# Mutating a nanobody against Cx9C motif-containing protein 4

The target is mitochondrial Cx9C motif-containing protein 4: MSDEINETCKPQACAIQNCLMKNGYNESKCSYYIDELYKCCKKFYESNGSSASSVCCPKFNLLQLKLKQRELGQIDANLIDTKHG

The starting nanobody (VHH) is: QVQLVESGGGSVQAGGSLRLSCAASGSISSIITMGWFRQAPGKEREGVAALLTNGGTTYYANSVKGRFTVSLDNAKNTVYLQMNSLKPEDTALYYCAASAHFLGLGLGSLFENYWGQGTQVTVSA

Here is the predicted structure of the unmutated complex.
Amino acid sequence: MSDEINETCKPQACAIQNCLMKNGYNESKCSYYIDELYKCCKKFYESNGSSASSVCCPKFNLLQLKLKQRELGQIDANLIDTKHG
Amino acid sequence: QVQLVESGGGSVQAGGSLRLSCAASGSISSIITMGWFRQAPGKEREGVAALLTNGGTTYYANSVKGRFTVSLDNAKNTVYLQMNSLKPEDTALYYCAASAHFLGLGLGSLFENYWGQGTQVTVSA
């Protein structure tokens, strides 16, 4: 019965869309907002595991690459194996 | 899999109008964004217009605001681009795109997109 779609990080995604719209879809002018999305999505995967998904976040492996390239840290999904049921 | 089929391209004089159509088929229930991109020879591909299929929010490049309108017919699973007041600089190959991700059309390097084959629009002076 649940129609739930995970939209975690939607505010960050909306901010990027507004920035792209104002700047002719030039990603380089929106790098601040894109980095904010990466940080939000990092927390998302750290809390929910590498198999989780949000329509607002890149897939886990791509996000990990982008975080490294942007020097924004690294996802440690192993720590989330301890979350309680 | 999602298939996108564009139509409606052609030649028109400056100031004229064209309406592009993009019919979507296949596994379309997961698609949450659809839109239009264009690429002129020797230029980078650029976003033209996009919409969210849930709620209908639309986005436009500054160069087409007020002249182009994107819309969706859910019953036909077809997105349209109404192009008015066409200028020679609008000449390009126009592509329909769709994504299951919120930012798929805006950040294609981060999110998977589906693309049509493109339809040529030519605007003569």

The target site combines helical residues, including A13, I16, Q17, L37, Y38 and K66, with loop residues such as I5, E7, Y25 and V55 through P58. Numbering runs sequentially along each chain, with no antibody scheme. All structures and outcomes here are computed, and none has been tested experimentally.

Each candidate mutates the baseline, meaning the best binder so far.

## Candidate 1: F102A+L107K

F102 and L107 sit in CDR3 and have no assignable contacts, because the starting nanobody cannot be placed reliably on the target. In this model, the pair appears to leave binding no better or worse. Placement stays uncertain, and the starting design remains the baseline.

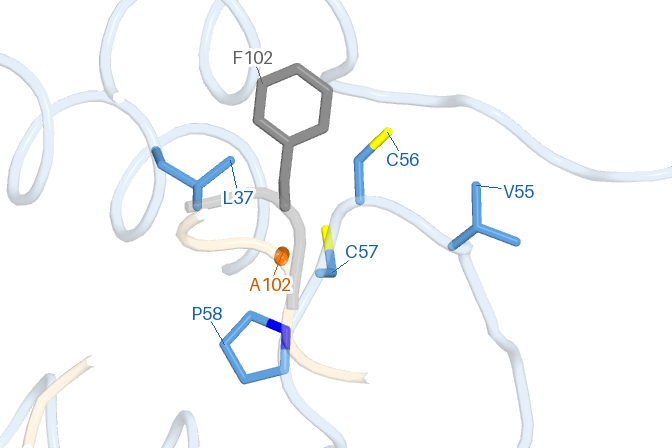
F102A, with the old side chain in gray, the new one in orange, and target L37 and V55 through P58 in blue. Only one of the repeated predictions is pictured each time, with dashes for its possible hydrogen bonds; the text follows the consensus of the predictions, so the two can differ.

## Candidate 2: Y59F+N113S

Y59 in CDR2 and N113 in CDR3 likewise have no defined partners. This variant is predicted to bind more tightly and becomes the baseline.

A credible complex emerges, with F59 against target Q17, N18 and M21, while S113 makes no lasting contact. Losing the hydroxyl may make the ring easier to bury against this helix, though neither mutation is tested alone.

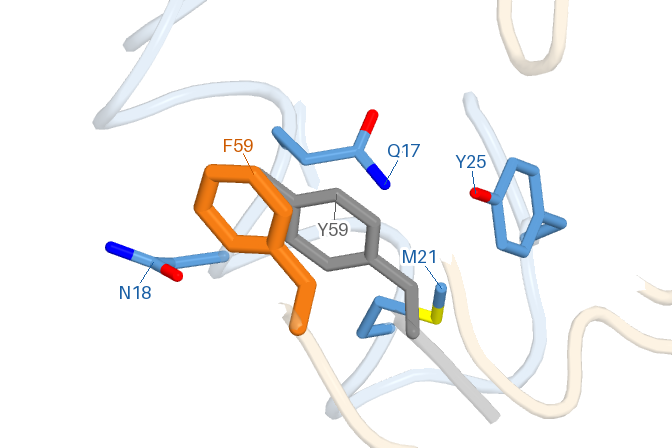
Y59F beside target Q17, N18, M21 and Y25.

## Candidate 3: A100V+L105Y

In CDR3, A100 grazes target V55 and L105 grazes target Y25. The modelled interface is plausibly less stable after these mutations, so they are dropped. The binder loses its defined position, perhaps because one or both larger side chains crowd the loop.

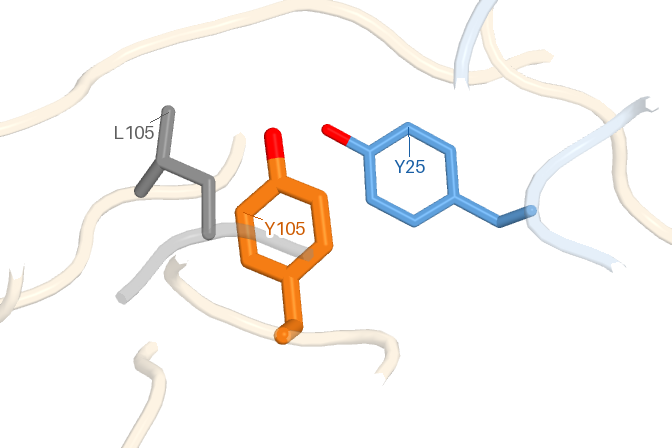
L105Y beside target Y25.

## Candidate 4: F59L+F111L

F59 rests on target Q17, N18 and M21, and F111 in CDR3 lies against target C56, C57 and P58. In this model, the pair appears to make binding worse. No reliable complex remains. Leucine keeps the hydrophobicity, so at least one position may need a ring's broad face.

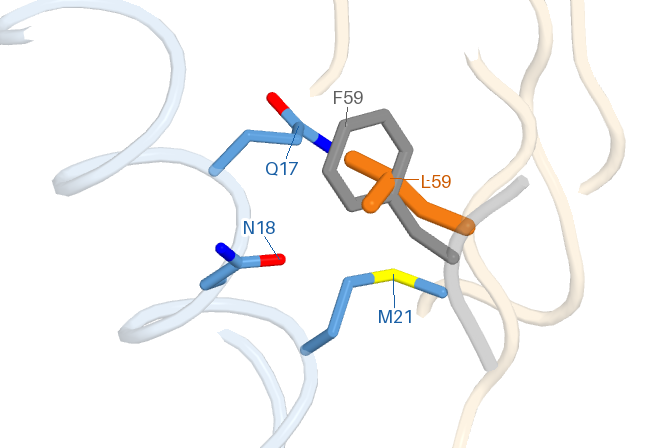
F59L with target Q17, N18 and M21.

## Candidate 5: L52R

L52 in CDR2 only brushes target K10. The L52R variant is expected to bind about as well as the baseline, which stays unchanged. Arginine finds no steady partner, suggesting that its charge can escape into solvent.

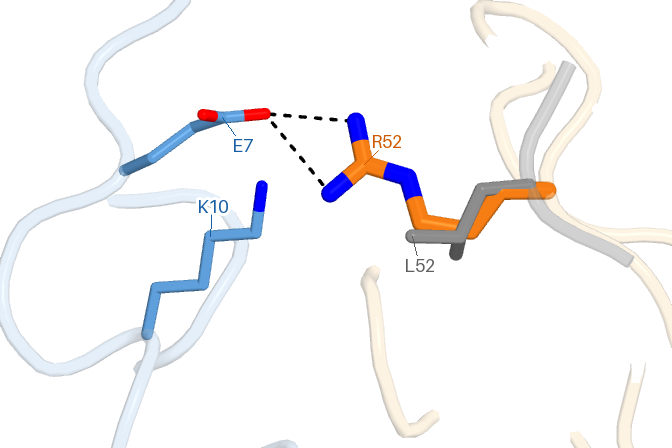
L52R near target E7 and K10.

## Candidate 6: A50G+L103Q

A50 in CDR2 lightly touches target Q17 and M21, while L103 in CDR3 sits against target A13, I16 and Q17. The predicted interface is less stable with both mutated, and its geometry becomes uncertain. Burying an amide on a largely nonpolar patch could be costly, or glycine could loosen the strand leading into CDR2.

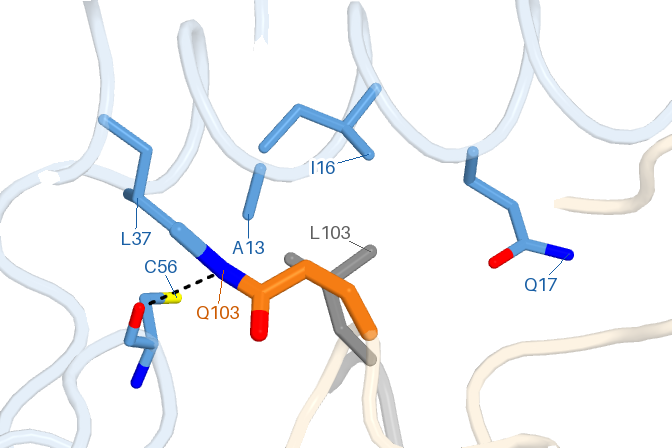
L103Q with target A13, I16, Q17, L37 and C56.

## Candidate 7: F102W

F102 nestles among target K10, A13, C14 and C56, and its backbone hydrogen-bonds to that of target V55. In this model, tryptophan appears to weaken binding. The binder no longer docks convincingly, possibly because the bulkier indole cannot fit while the backbones stay paired.

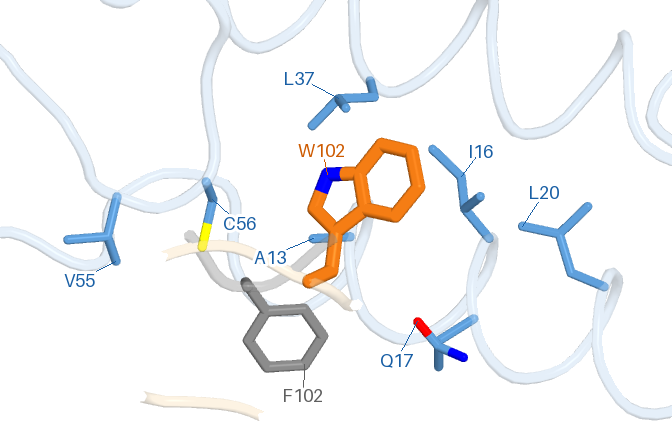
F102W with target A13, I16, Q17, L20, L37, V55 and C56.

## Candidate 8: F59Y+G106N

This restores tyrosine against target Q17, N18 and M21 and replaces G106, a CDR3 residue skimming target L20, Y25 and E27. The variant is predicted to bind less tightly than the baseline, with no dependable placement. That fits a preference for phenylalanine at 59, but losing the glycine could equally be responsible.

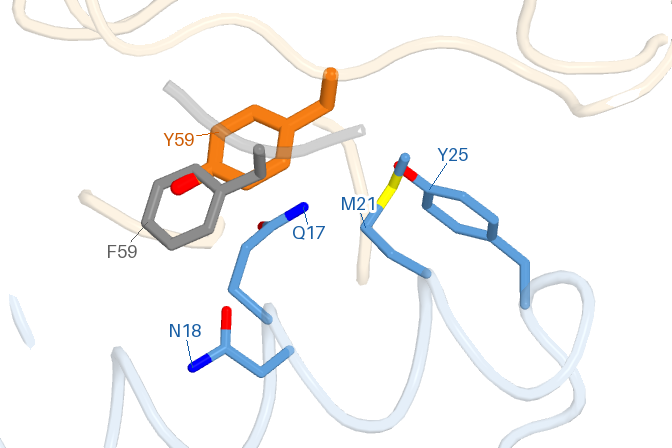
F59Y beside target Q17, N18, M21 and Y25.

## Candidate 9: A100S

A100 makes only glancing contact with target V55. The modelled interface after A100S is plausibly as stable as before, so alanine stays.

Serine keeps that light touch. Elsewhere, binder L107 gains packing against target I16 and I34, while binder F59 loses target N18. These shifts may offset each other.

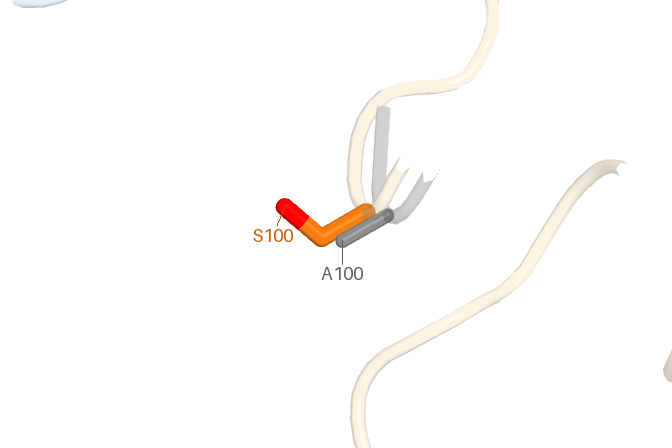
A100S, with no target residue close enough to draw.

## Candidate 10: L110R

L110 in CDR3 tucks against target Y38, P58, L62 and K66. In this model, arginine appears to leave the nanobody worse at binding, and no clear arrangement survives. A likely reason is that it brings positive charge into a mostly hydrophobic patch next to a lysine.

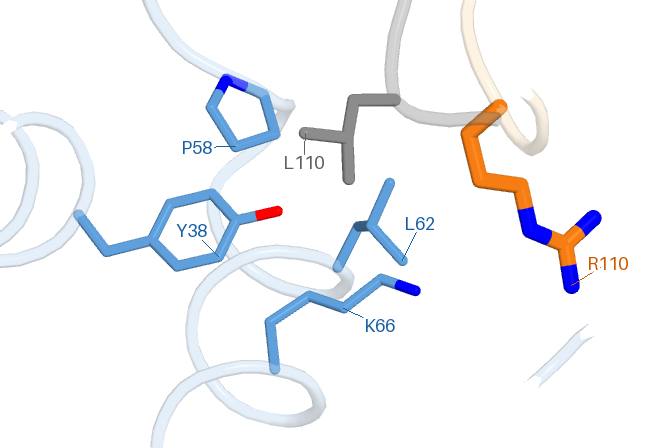
L110R with target Y38, P58, L62 and K66.

## Candidate 11: L110M

The same leucine, on the same patch, now becomes methionine. This variant is expected to bind about as well as the baseline, which keeps leucine. M110 retains target Y38, L62 and K66 but not P58, suggesting that nonpolar character matters more here than exact shape.

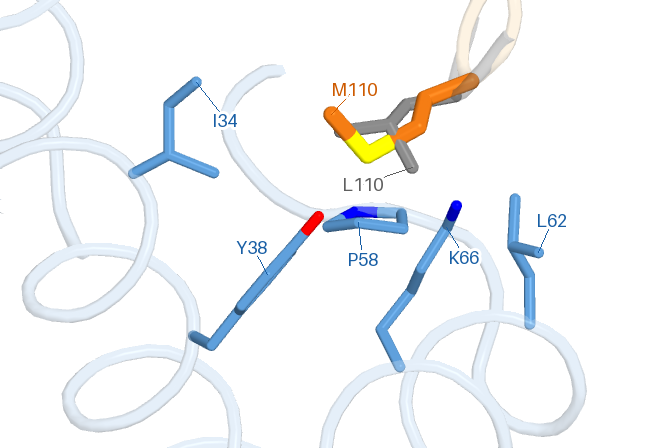
L110M with target I34, Y38, P58, L62 and K66.

## Candidate 12: G106I

G106, just within reach of target L20, Y25 and E27, is now mutated alone. The computed interface is plausibly less stable, and the binder has no settled position. A branched side chain may clash or prevent a turn that glycine allows, and limited room or backbone strain could also apply to the earlier asparagine.

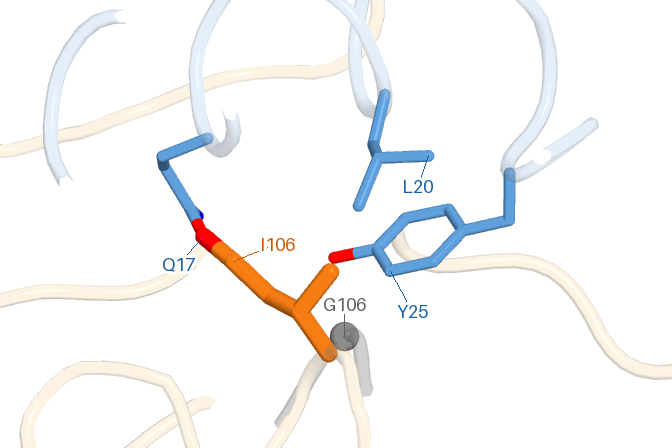
G106I near target Q17, L20 and Y25.

## Candidate 13: F102Y+F111G

F102 lies between the target's K10 to C14 stretch and its V55 and C56, while F111 covers target C56 through P58. In this model, the double mutation appears to impair binding, leaving no trustworthy contacts. Removing the ring at 111 probably costs packing, but the added hydroxyl at 102 may also be unwelcome.

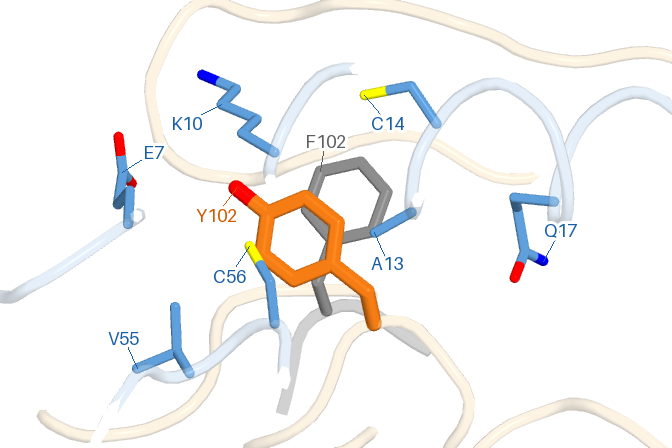
F102Y with target E7, K10, A13, C14, Q17, V55 and C56.

## Candidate 14: I32F+G104A

I32 in CDR1 leans on target V55, and G104 in CDR3 has no steady partner. The variant is predicted to bind more tightly, and both mutations join the baseline.

F32 keeps V55 and reaches target I5 and E7, while A104 brushes target I16, Q17, L20 and Y25. Binder N54 gains a hydrogen bond to target E7, the L105 backbone gains one to target Y25, and L103 meets target L37. In exchange, binder L103, L110 and F111 lose packing with target Q17, P58 and C56, respectively. The ring may cover the target's N-terminal loop better and alanine may steady CDR3, but their contributions cannot be separated.

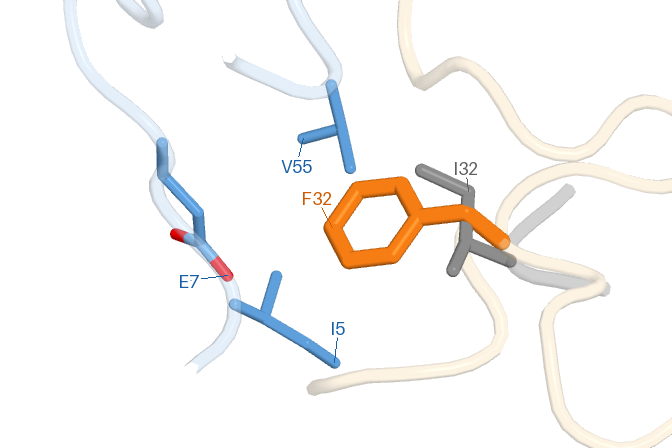
I32F with target I5, E7 and V55.

## Candidate 15: L103G

L103 now rests against target A13, I16 and L37. The modelled interface after L103G is plausibly more stable, and the mutation is carried forward.

Glycine only grazes target A13 and Q17, and binder L110 loses target K66, so the contacts do not explain the gain. Relief of loop strain is one possibility, which glutamine would not offer in the same way.

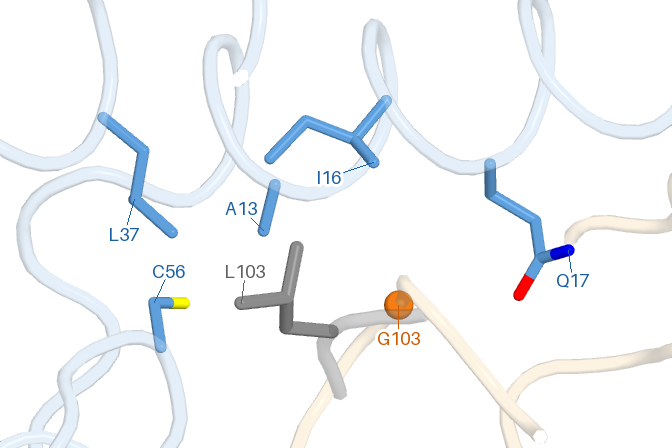
L103G with target A13, I16, Q17, L37 and C56.

## Candidate 16: F102L

In this baseline, F102 contacts target E7, K10, V55 and C56 and still pairs its backbone with V55. In this model, F102L appears to improve binding, and it is kept.

Leucine preserves all those interactions, while binder A104 settles against target I16 and binder L110 regains target K66. A smaller hydrophobic residue may let the loop seat more closely. That agrees with the tryptophan result, whereas tyrosine and alanine appear only in double mutants.

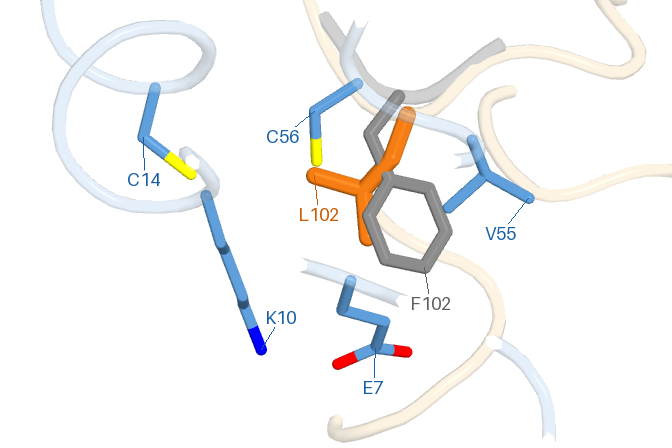
F102L with target E7, K10, C14, V55 and C56.

## The combined design: I32F+Y59F+F102L+L103G+G104A+N113S

Candidate 16 is the best overall, with a confidently modelled interface and far better predicted binding than the start: QVQLVESGGGSVQAGGSLRLSCAASGSISSIFTMGWFRQAPGKEREGVAALLTNGGTTFYANSVKGRFTVSLDNAKNTVYLQMNSLKPEDTALYYCAASAHLGALGLGSLFESYWGQGTQVTVSA

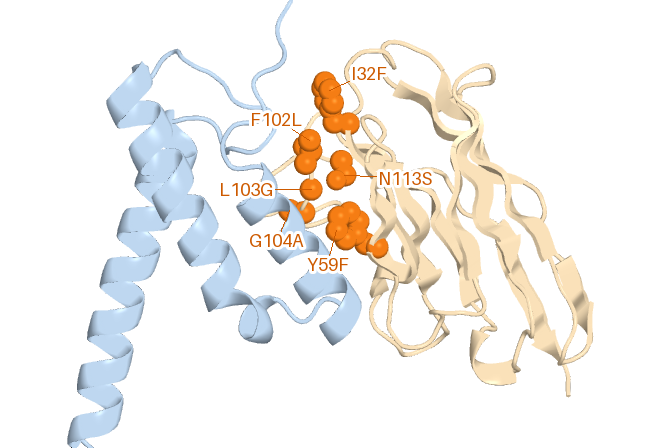
The final complex, with the target in pale blue, the binder in pale orange and the mutated side chains as orange spheres.

## What this target wants from a binder

The predictions favor a CDR3 that combines hydrophobic packing with backbone hydrogen bonds. Binder L102 fits against target V55 and C56 and pairs with the V55 backbone, F111 covers target L37 and C56 through P58, and L107 meets target E27 and I34. Position 110 suits leucine or methionine against target Y38. The binder backbone bonds to target Q17 from A104 and L105, to Y25 from L105, and to K66 from S109.

Outside CDR3, the favored designs carry phenylalanine at 32, against target I5 and V55, and at 59, against target C14, Q17 and N18. Binder N54 supplies a polar partner for target E7.

The predictions also favor small residues between the CDR3 anchors, especially glycine at 103 and 106. They argue against tryptophan at 102, isoleucine at 106 and arginine at 110. Less certainly, since the evidence comes from double mutants, they discourage giving up the ring at 111 or enlarging 100 and 105 together.